# Nanobody variants against a Paramecium autophagy-related protein

Target, an autophagy-related protein from Paramecium: MNAQTKSSFKERHTLEERIKLYQTKQLAYPSKILIILEQFIDSSSTSQLQQQHIIKRCAADPEQLMVTFEGDISLLFKKKIPKAQHISLFFFINNVLPQKDQTMGQLQKKMQDQEDGFLYIQVKSLETLGSL

Starting nanobody, numbered sequentially along the chain: EVQVVESGGGLVQPGGSLRLSCAASGFTFSNPPSEFAWYRQAPGNQHERVAIIAISGITAYRDSVKGRFTISRDNAKNTGYLQMNSLKSEDTAVYYCATTTPIRLGWPPSKRYWGQGTQVTVSS

The two are predicted to dock like this:
Amino acid sequence: MNAQTKSSFKERHTLEERIKLYQTKQLAYPSKILIILEQFIDSSSTSQLQQQHIIKRCAADPEQLMVTFEGDISLLFKKKIPKAQHISLFFFINNVLPQKDQTMGQLQKKMQDQEDGFLYIQVKSLETLGSL
Amino acid sequence: EVQVVESGGGLVQPGGSLRLSCAASGFTFSNPPSEFAWYRQAPGNQHERVAIIAISGITAYRDSVKGRFTISRDNAKNTGYLQMNSLKSEDTAVYYCATTTPIRLGWPPSKRYWGQGTQVTVSS
């Protein structure tokens, strides 16, 4: 049995668990955008790195622009993982780079998960891919 | 304890200039405002977003002000600015600054804070 770094939020939680979580947090924060932030790390990472940045959860103001959300997450990522200081991050929703001037509310309406309601955002780096 | 205070409004003739300031307090060195945004509202109209600047420096403007207005921020002072040039009578409105706290991981949401507004009147 191989423990791999590709355990997604949907692989870790049943649909019923995800729906219940969404509904609970929607009641607590009814006007906010509920986000599952996913970063995939190679299985060769240290156990401390595995704990720091595989699956994160947050709630955003609906008027916040995607570009300002990206900046906030990038700063948090750089604070927790020093080698990330020189890494460019890219944010994907449903395999698409969102437009920088869309609000989180607009992205929720267009791109929230149709089964559980969360907005899933994947964070990827190009540094290990040899950017040109 | 976040507070937002606008200043710099006033009466100006068409073609004139004003510079609005938005002082944000209650933020720490390591957690500056994620954005500064300027909105305006004229009597009988709804709010409209005029300009926004992200912490990265990326900006966006309403089409009607592009080329005339410039948003900037000074992160050392946690202050946003709106330089308004070539002012027109249709720019007359109360201008509001909004800031948003940075995203925190976990569930407590970011919060949006608004100032009380500053009047801009463009009249001959």

All structures and binding effects described here were predicted by computation, not measured.

Trial 1. The starting nanobody, as the current lead, received A54V in CDR2 and L105G in CDR3, and predicted binding became far weaker. Binder A54 had rested against target T68, and L105 against target K56 and L76. The variant could not be placed reliably, so contacts offered no explanation. Valine may have crowded the target helix, or glycine may have loosened CDR3.

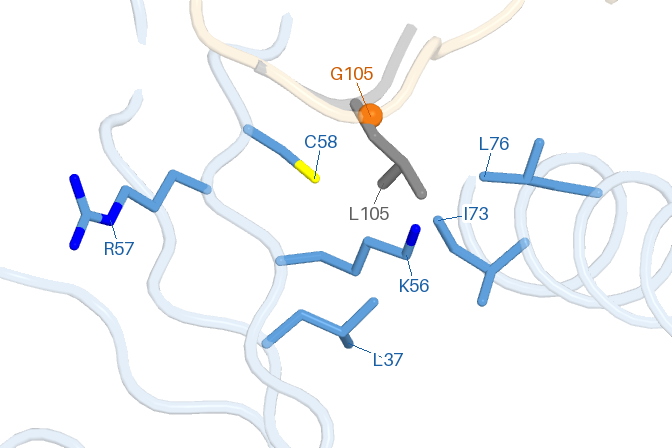
L105G near target K56 and L76, with the old side chain gray, the new one orange and target residues blue. Each close-up shows one of several predicted models, with close polar atoms joined by dashes; the text goes by what most predictions agree on, which may be fewer bonds.

Trial 2. E35S in CDR1 with G106E in CDR3 weakened predicted binding. The short serine gave up the packing and hydrogen bond to target T68, while E106 lost the backbone hydrogen bond to target strand residue R57. Either loss could have contributed.

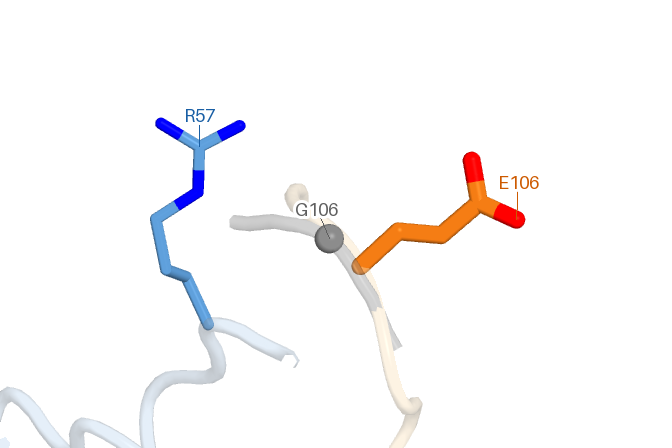
G106E beside target R57.

Trial 3. E35D and the CDR3 mutation I103V left predicted binding about the same. Binder D35 still lay against target T68, without the hydrogen bond. V103 lost target C58 and A60 but held helix residues F69, D72 and I73, suggesting that a smaller branched hydrophobe could cover the essential part of this patch.

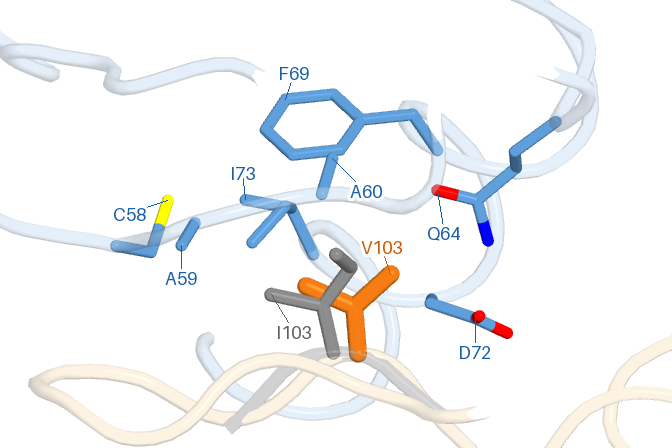
I103V among target C58, A60, F69, D72 and I73.

Trial 4. With S30N in CDR1 and L105T, predicted binding was essentially unchanged. Binder N30 formed a backbone hydrogen bond to target K79, while the smaller, more polar T105 kept target K56 but no longer reached L76. The effects may have been minor or may have cancelled.

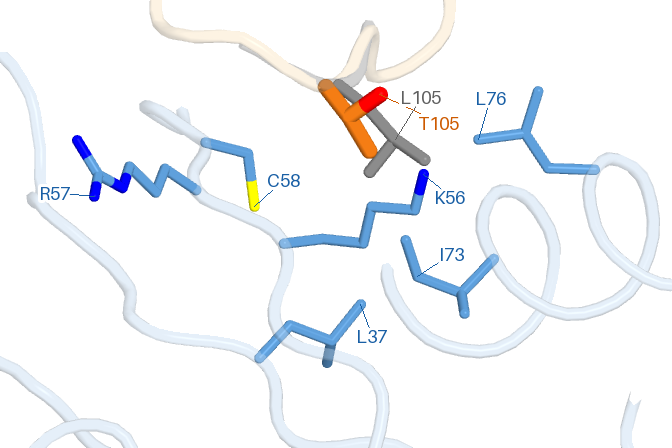
L105T with target K56 and L76.

Trial 5. Two CDR3 mutations, P102H and R112N, gave weaker predicted binding. Position 102 only grazed target D72 with either side chain. N112 replaced arginine's packing against the acidic target residues D61 and E63 with a hydrogen bond to D61, and binder S110 lost hydrogen bonds to target K32 and D61. Removing proline's rigidity or arginine's positive charge could have been responsible.

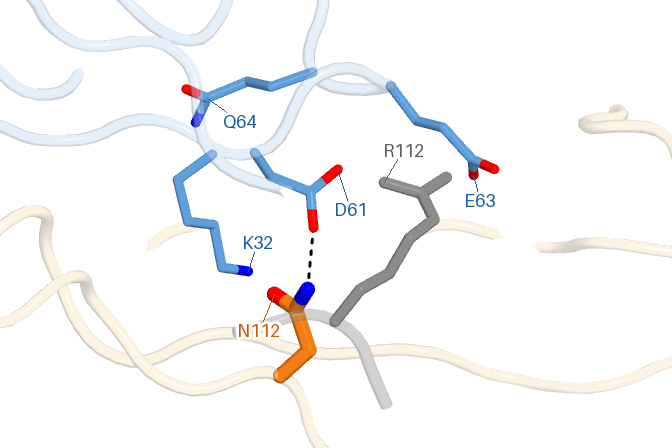
R112N near target D61 and E63.

Trial 6. Predicted binding was far weaker when E35S was paired with R104F in CDR3. Binder E35 had hydrogen-bonded to target T68, whereas R104 had made only glancing contact with target R57 and C58. No dependable complex emerged, leaving the size of the drop unexplained, although both variants carrying S35 had fared poorly.

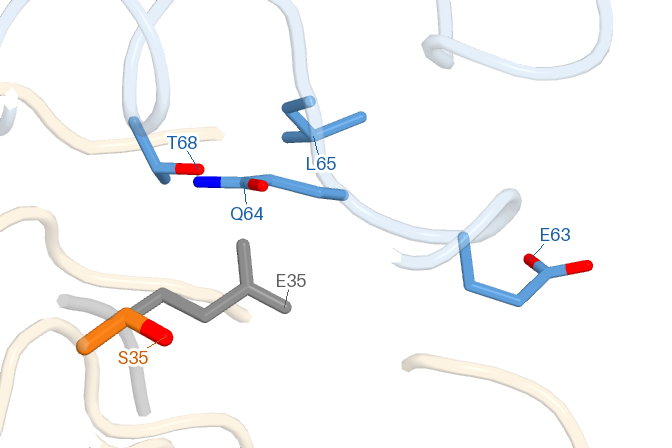
E35S near target Q64, L65 and T68.

Trial 7. I58S in CDR2 and W107Y in CDR3 made predicted binding weaker. Serine largely surrendered the hydrophobic contact with target V67. Tyrosine kept much of tryptophan's footprint, including target K25 and Y29, but exchanged L34 and F118 for A59. Uncovering V67 was a plausible cost, though it was not tested alone.

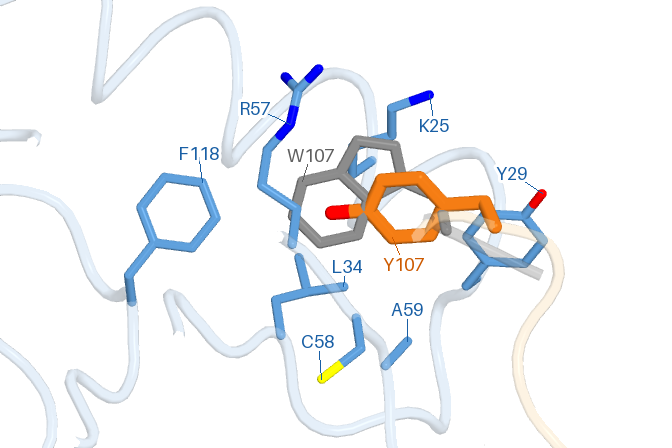
W107Y among target K25, Y29, L34, A59 and F118.

Trial 8. I52V in CDR2 with R112Y made no appreciable difference to predicted binding. Valine preserved the nonpolar contact with target L65, and tyrosine stayed against target D61 while binder Y39 picked up target E63. Binder S110 lost the same hydrogen bonds as in trial 5, suggesting that their loss alone did not explain that decline.

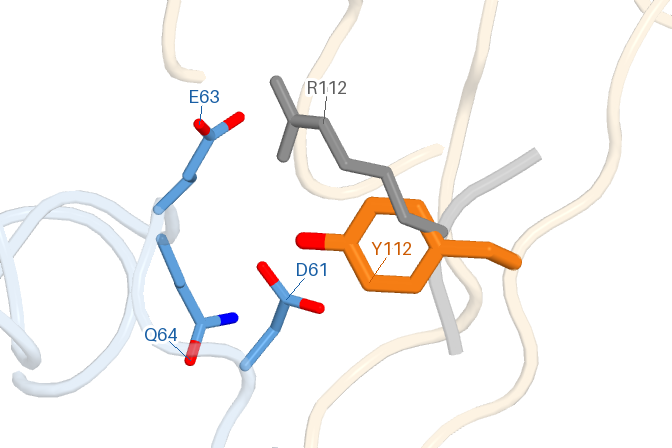
R112Y beside target D61, E63 and Q64.

Trial 9. A60L in CDR2 and T100H in CDR3 gave stronger predicted binding, and this variant became the current lead. Alanine had made no lasting contact, but leucine reached target loop residues K100 and D101. Histidine settled against target Q64, while binder R112 lost its packing on target D61 and E63. Both larger side chains probably filled unused space, but their contributions could not be separated.

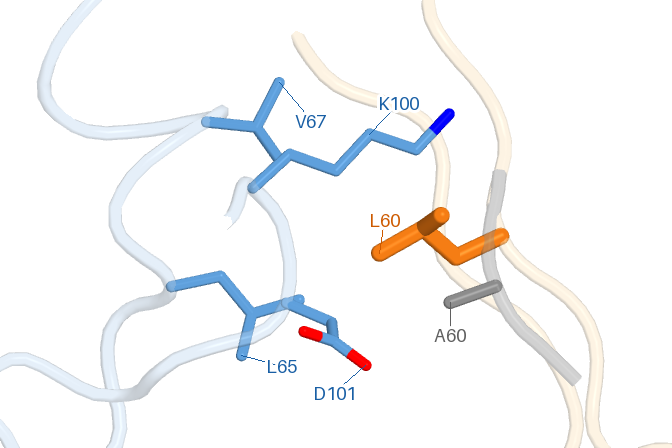
A60L near target K100 and D101.

Trial 10. Predicted binding held steady with L105F and G106D, which were not kept. Phenylalanine added target I73 and F77 to leucine's contacts without evident benefit. Aspartate preserved the backbone hydrogen bond to target R57, so glycine did not appear indispensable at binder position 106.

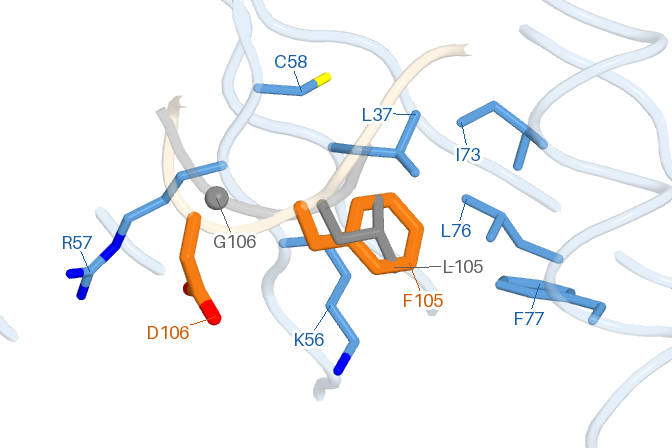
L105F and G106D with target K56, R57, I73, L76 and F77.

Trial 11. Combining the reversion L60A with W107G led to weaker predicted binding. Alanine no longer reached target K100 and D101, and glycine shed all of tryptophan's packing around target Y29 and R57. A cost from shortening binder residue 60 would agree with trial 9, but this pair isolated neither mutation.

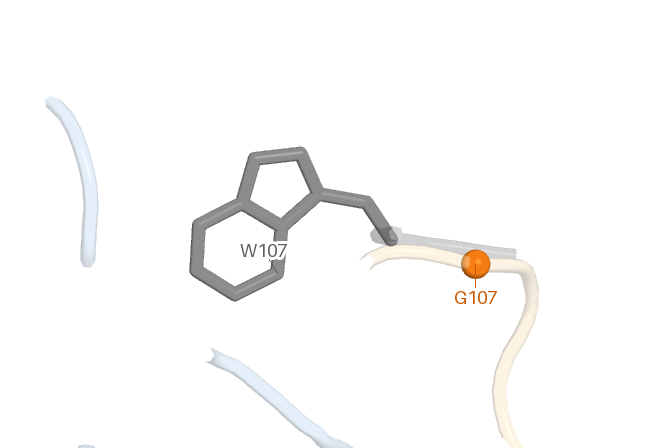
W107G, with the old binder laid onto the new pose and no target residue close enough to draw.

Trial 12. After I55H in CDR2 and G106F, predicted binding was far weaker. In the current lead, I55 lay against target G71 and G106 paired with the backbone of target R57. The variant's position was too uncertain to interpret. A bulky ring may have obstructed that backbone pairing, or histidine may have fitted the helix surface poorly.

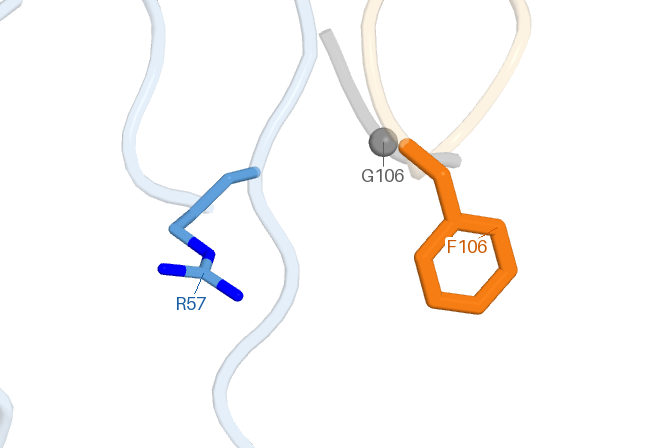
G106F beside target R57.

Trial 13. W107G, this time with K111Q in CDR3, strengthened predicted binding, and both entered the current lead. Tryptophan's packing again vanished, as did the hydrogen bond from binder E35 to target T68. However, binder Q111 gained a hydrogen bond to target K32, and binder H100 gained one to target D61. Replacing lysine may also have relieved repulsion from K32. The tryptophan thus appeared dispensable here, pointing toward L60A as the likelier cost in trial 11.

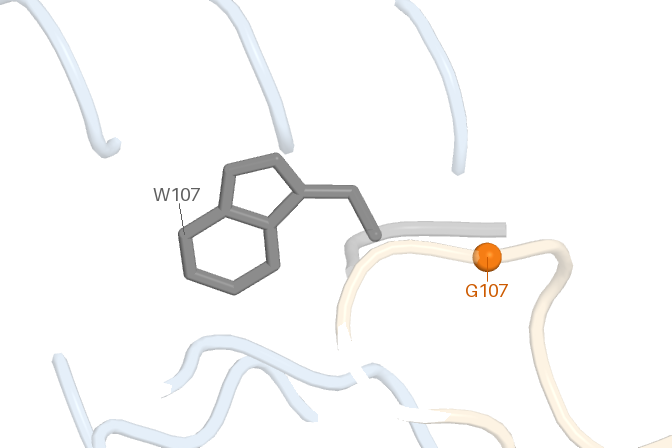
W107G, shown by overlaying the old binder on the new pose, with no target residue near enough to include.

Trial 14. I52F together with S110H in CDR3 produced far weaker predicted binding. Phenylalanine kept target L65 and added V67, but binder A54 lost target T68. Histidine lay against target A60, D61 and Q64 yet lacked most of serine's hydrogen bonds, including backbone pairing with target A59 and D61. That network probably needed a small residue, although bulk at position 52 could also have mattered.

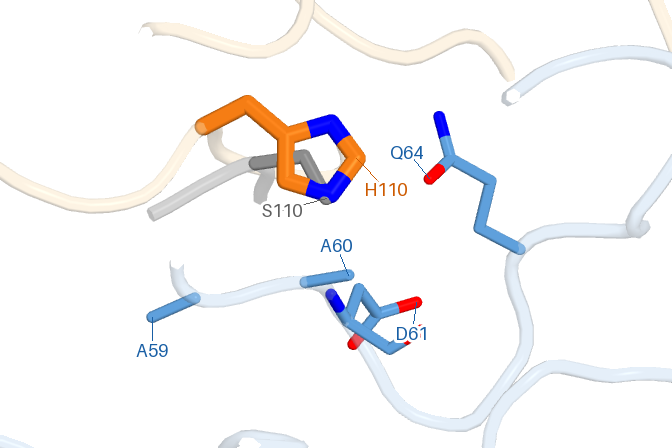
S110H among target A59, A60, D61 and Q64.

Trial 15. L105Y and Q111H roughly matched the current lead in predicted binding and were not retained. Tyrosine traded target C58 for L37 and I73 and hydrogen-bonded to target Q39, while histidine maintained the bond to target K32. Binder H100 lost its hydrogen bond to target D61, possibly offsetting any gain.

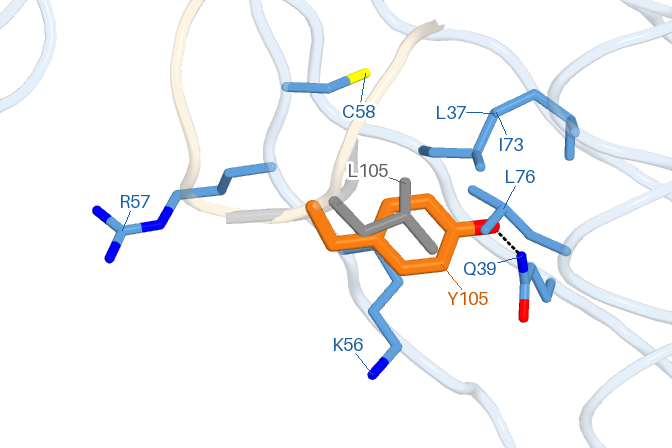
L105Y with target L37, Q39, K56, I73 and L76.

Trial 16. Predicted binding was stronger with E35N and L60W, and both were carried forward. The neutral asparagine restored a hydrogen bond to target T68. Tryptophan lay against target D101 as leucine had, and neighboring binder T59 gained a backbone hydrogen bond to target K100. Either new bond might have accounted for the improvement.

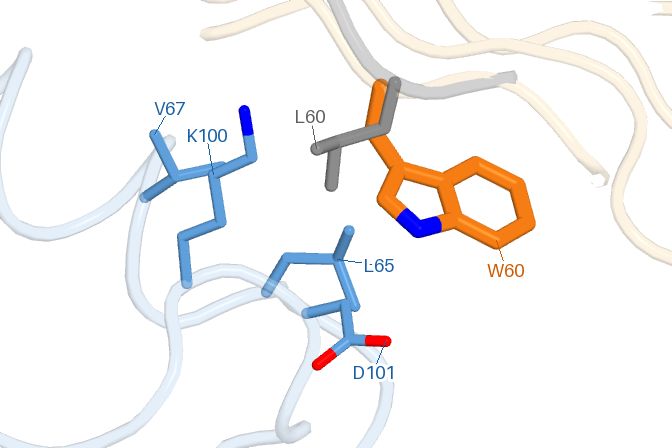
L60W near target K100 and D101.

Trial 17. The CDR2 mutations I55V and S56R had little effect on predicted binding, and the current lead stood. Valine still covered target G71. Arginine reached target G71, S74 and K78, but its positive charge close to K78 may have cancelled the benefit of that packing.

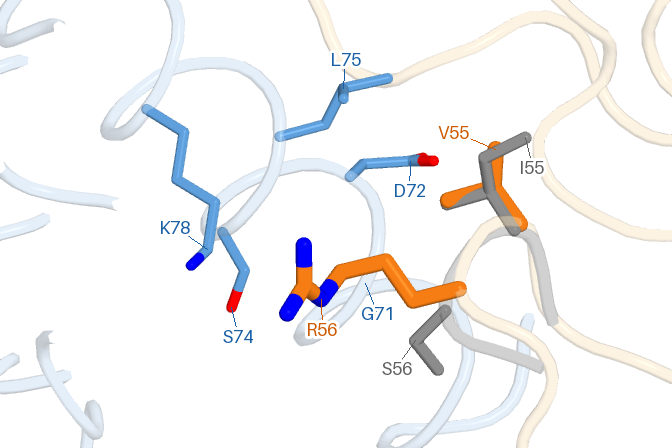
S56R and I55V beside target G71, S74 and K78.

The best design overall came from trial 16. It differed from the start by E35N, A60W, T100H, W107G and K111Q, and had far stronger predicted binding and a confidently modelled interface.

Final sequence: EVQVVESGGGLVQPGGSLRLSCAASGFTFSNPPSNFAWYRQAPGNQHERVAIIAISGITWYRDSVKGRFTISRDNAKNTGYLQMNSLKSEDTAVYYCATHTPIRLGGPPSQRYWGQGTQVTVSS

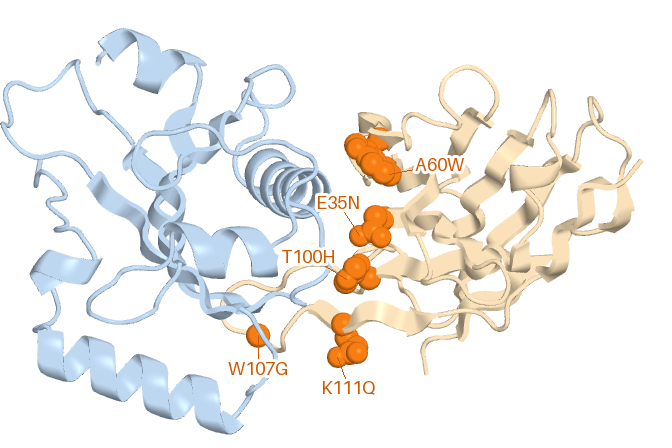
The final complex, with the target pale blue, the binder pale orange and side chains that differ from the start as orange spheres.

Against this target, the predictions favored a CDR3 that combined hydrophobic packing with backbone pairing. A branched hydrophobe at binder position 103 covered target F69 and I73, while binder G106 and the small S110 paired with the backbone of target R57, A59 and D61. The best design also placed histidine at binder position 100, against target D61 and Q64, and an uncharged hydrogen-bonding residue at 111, facing target K32. Aromatic rings at binder position 105 brought no clear gain, and position 107 did not require one.

Outside CDR3, the predictions favored asparagine at binder position 35 for target T68, aliphatic residues at 52, 55 and 58 for target L65, G71 and V67 respectively, and a large hydrophobe at 60 beside target D101. Because mutations came in pairs, these preferences remained inferences. With the same caution, the binder changes to avoid were serine at 35 or 58, alanine at 60, glycine at 105, glutamate or phenylalanine at 106, and added bulk at 52 or 110.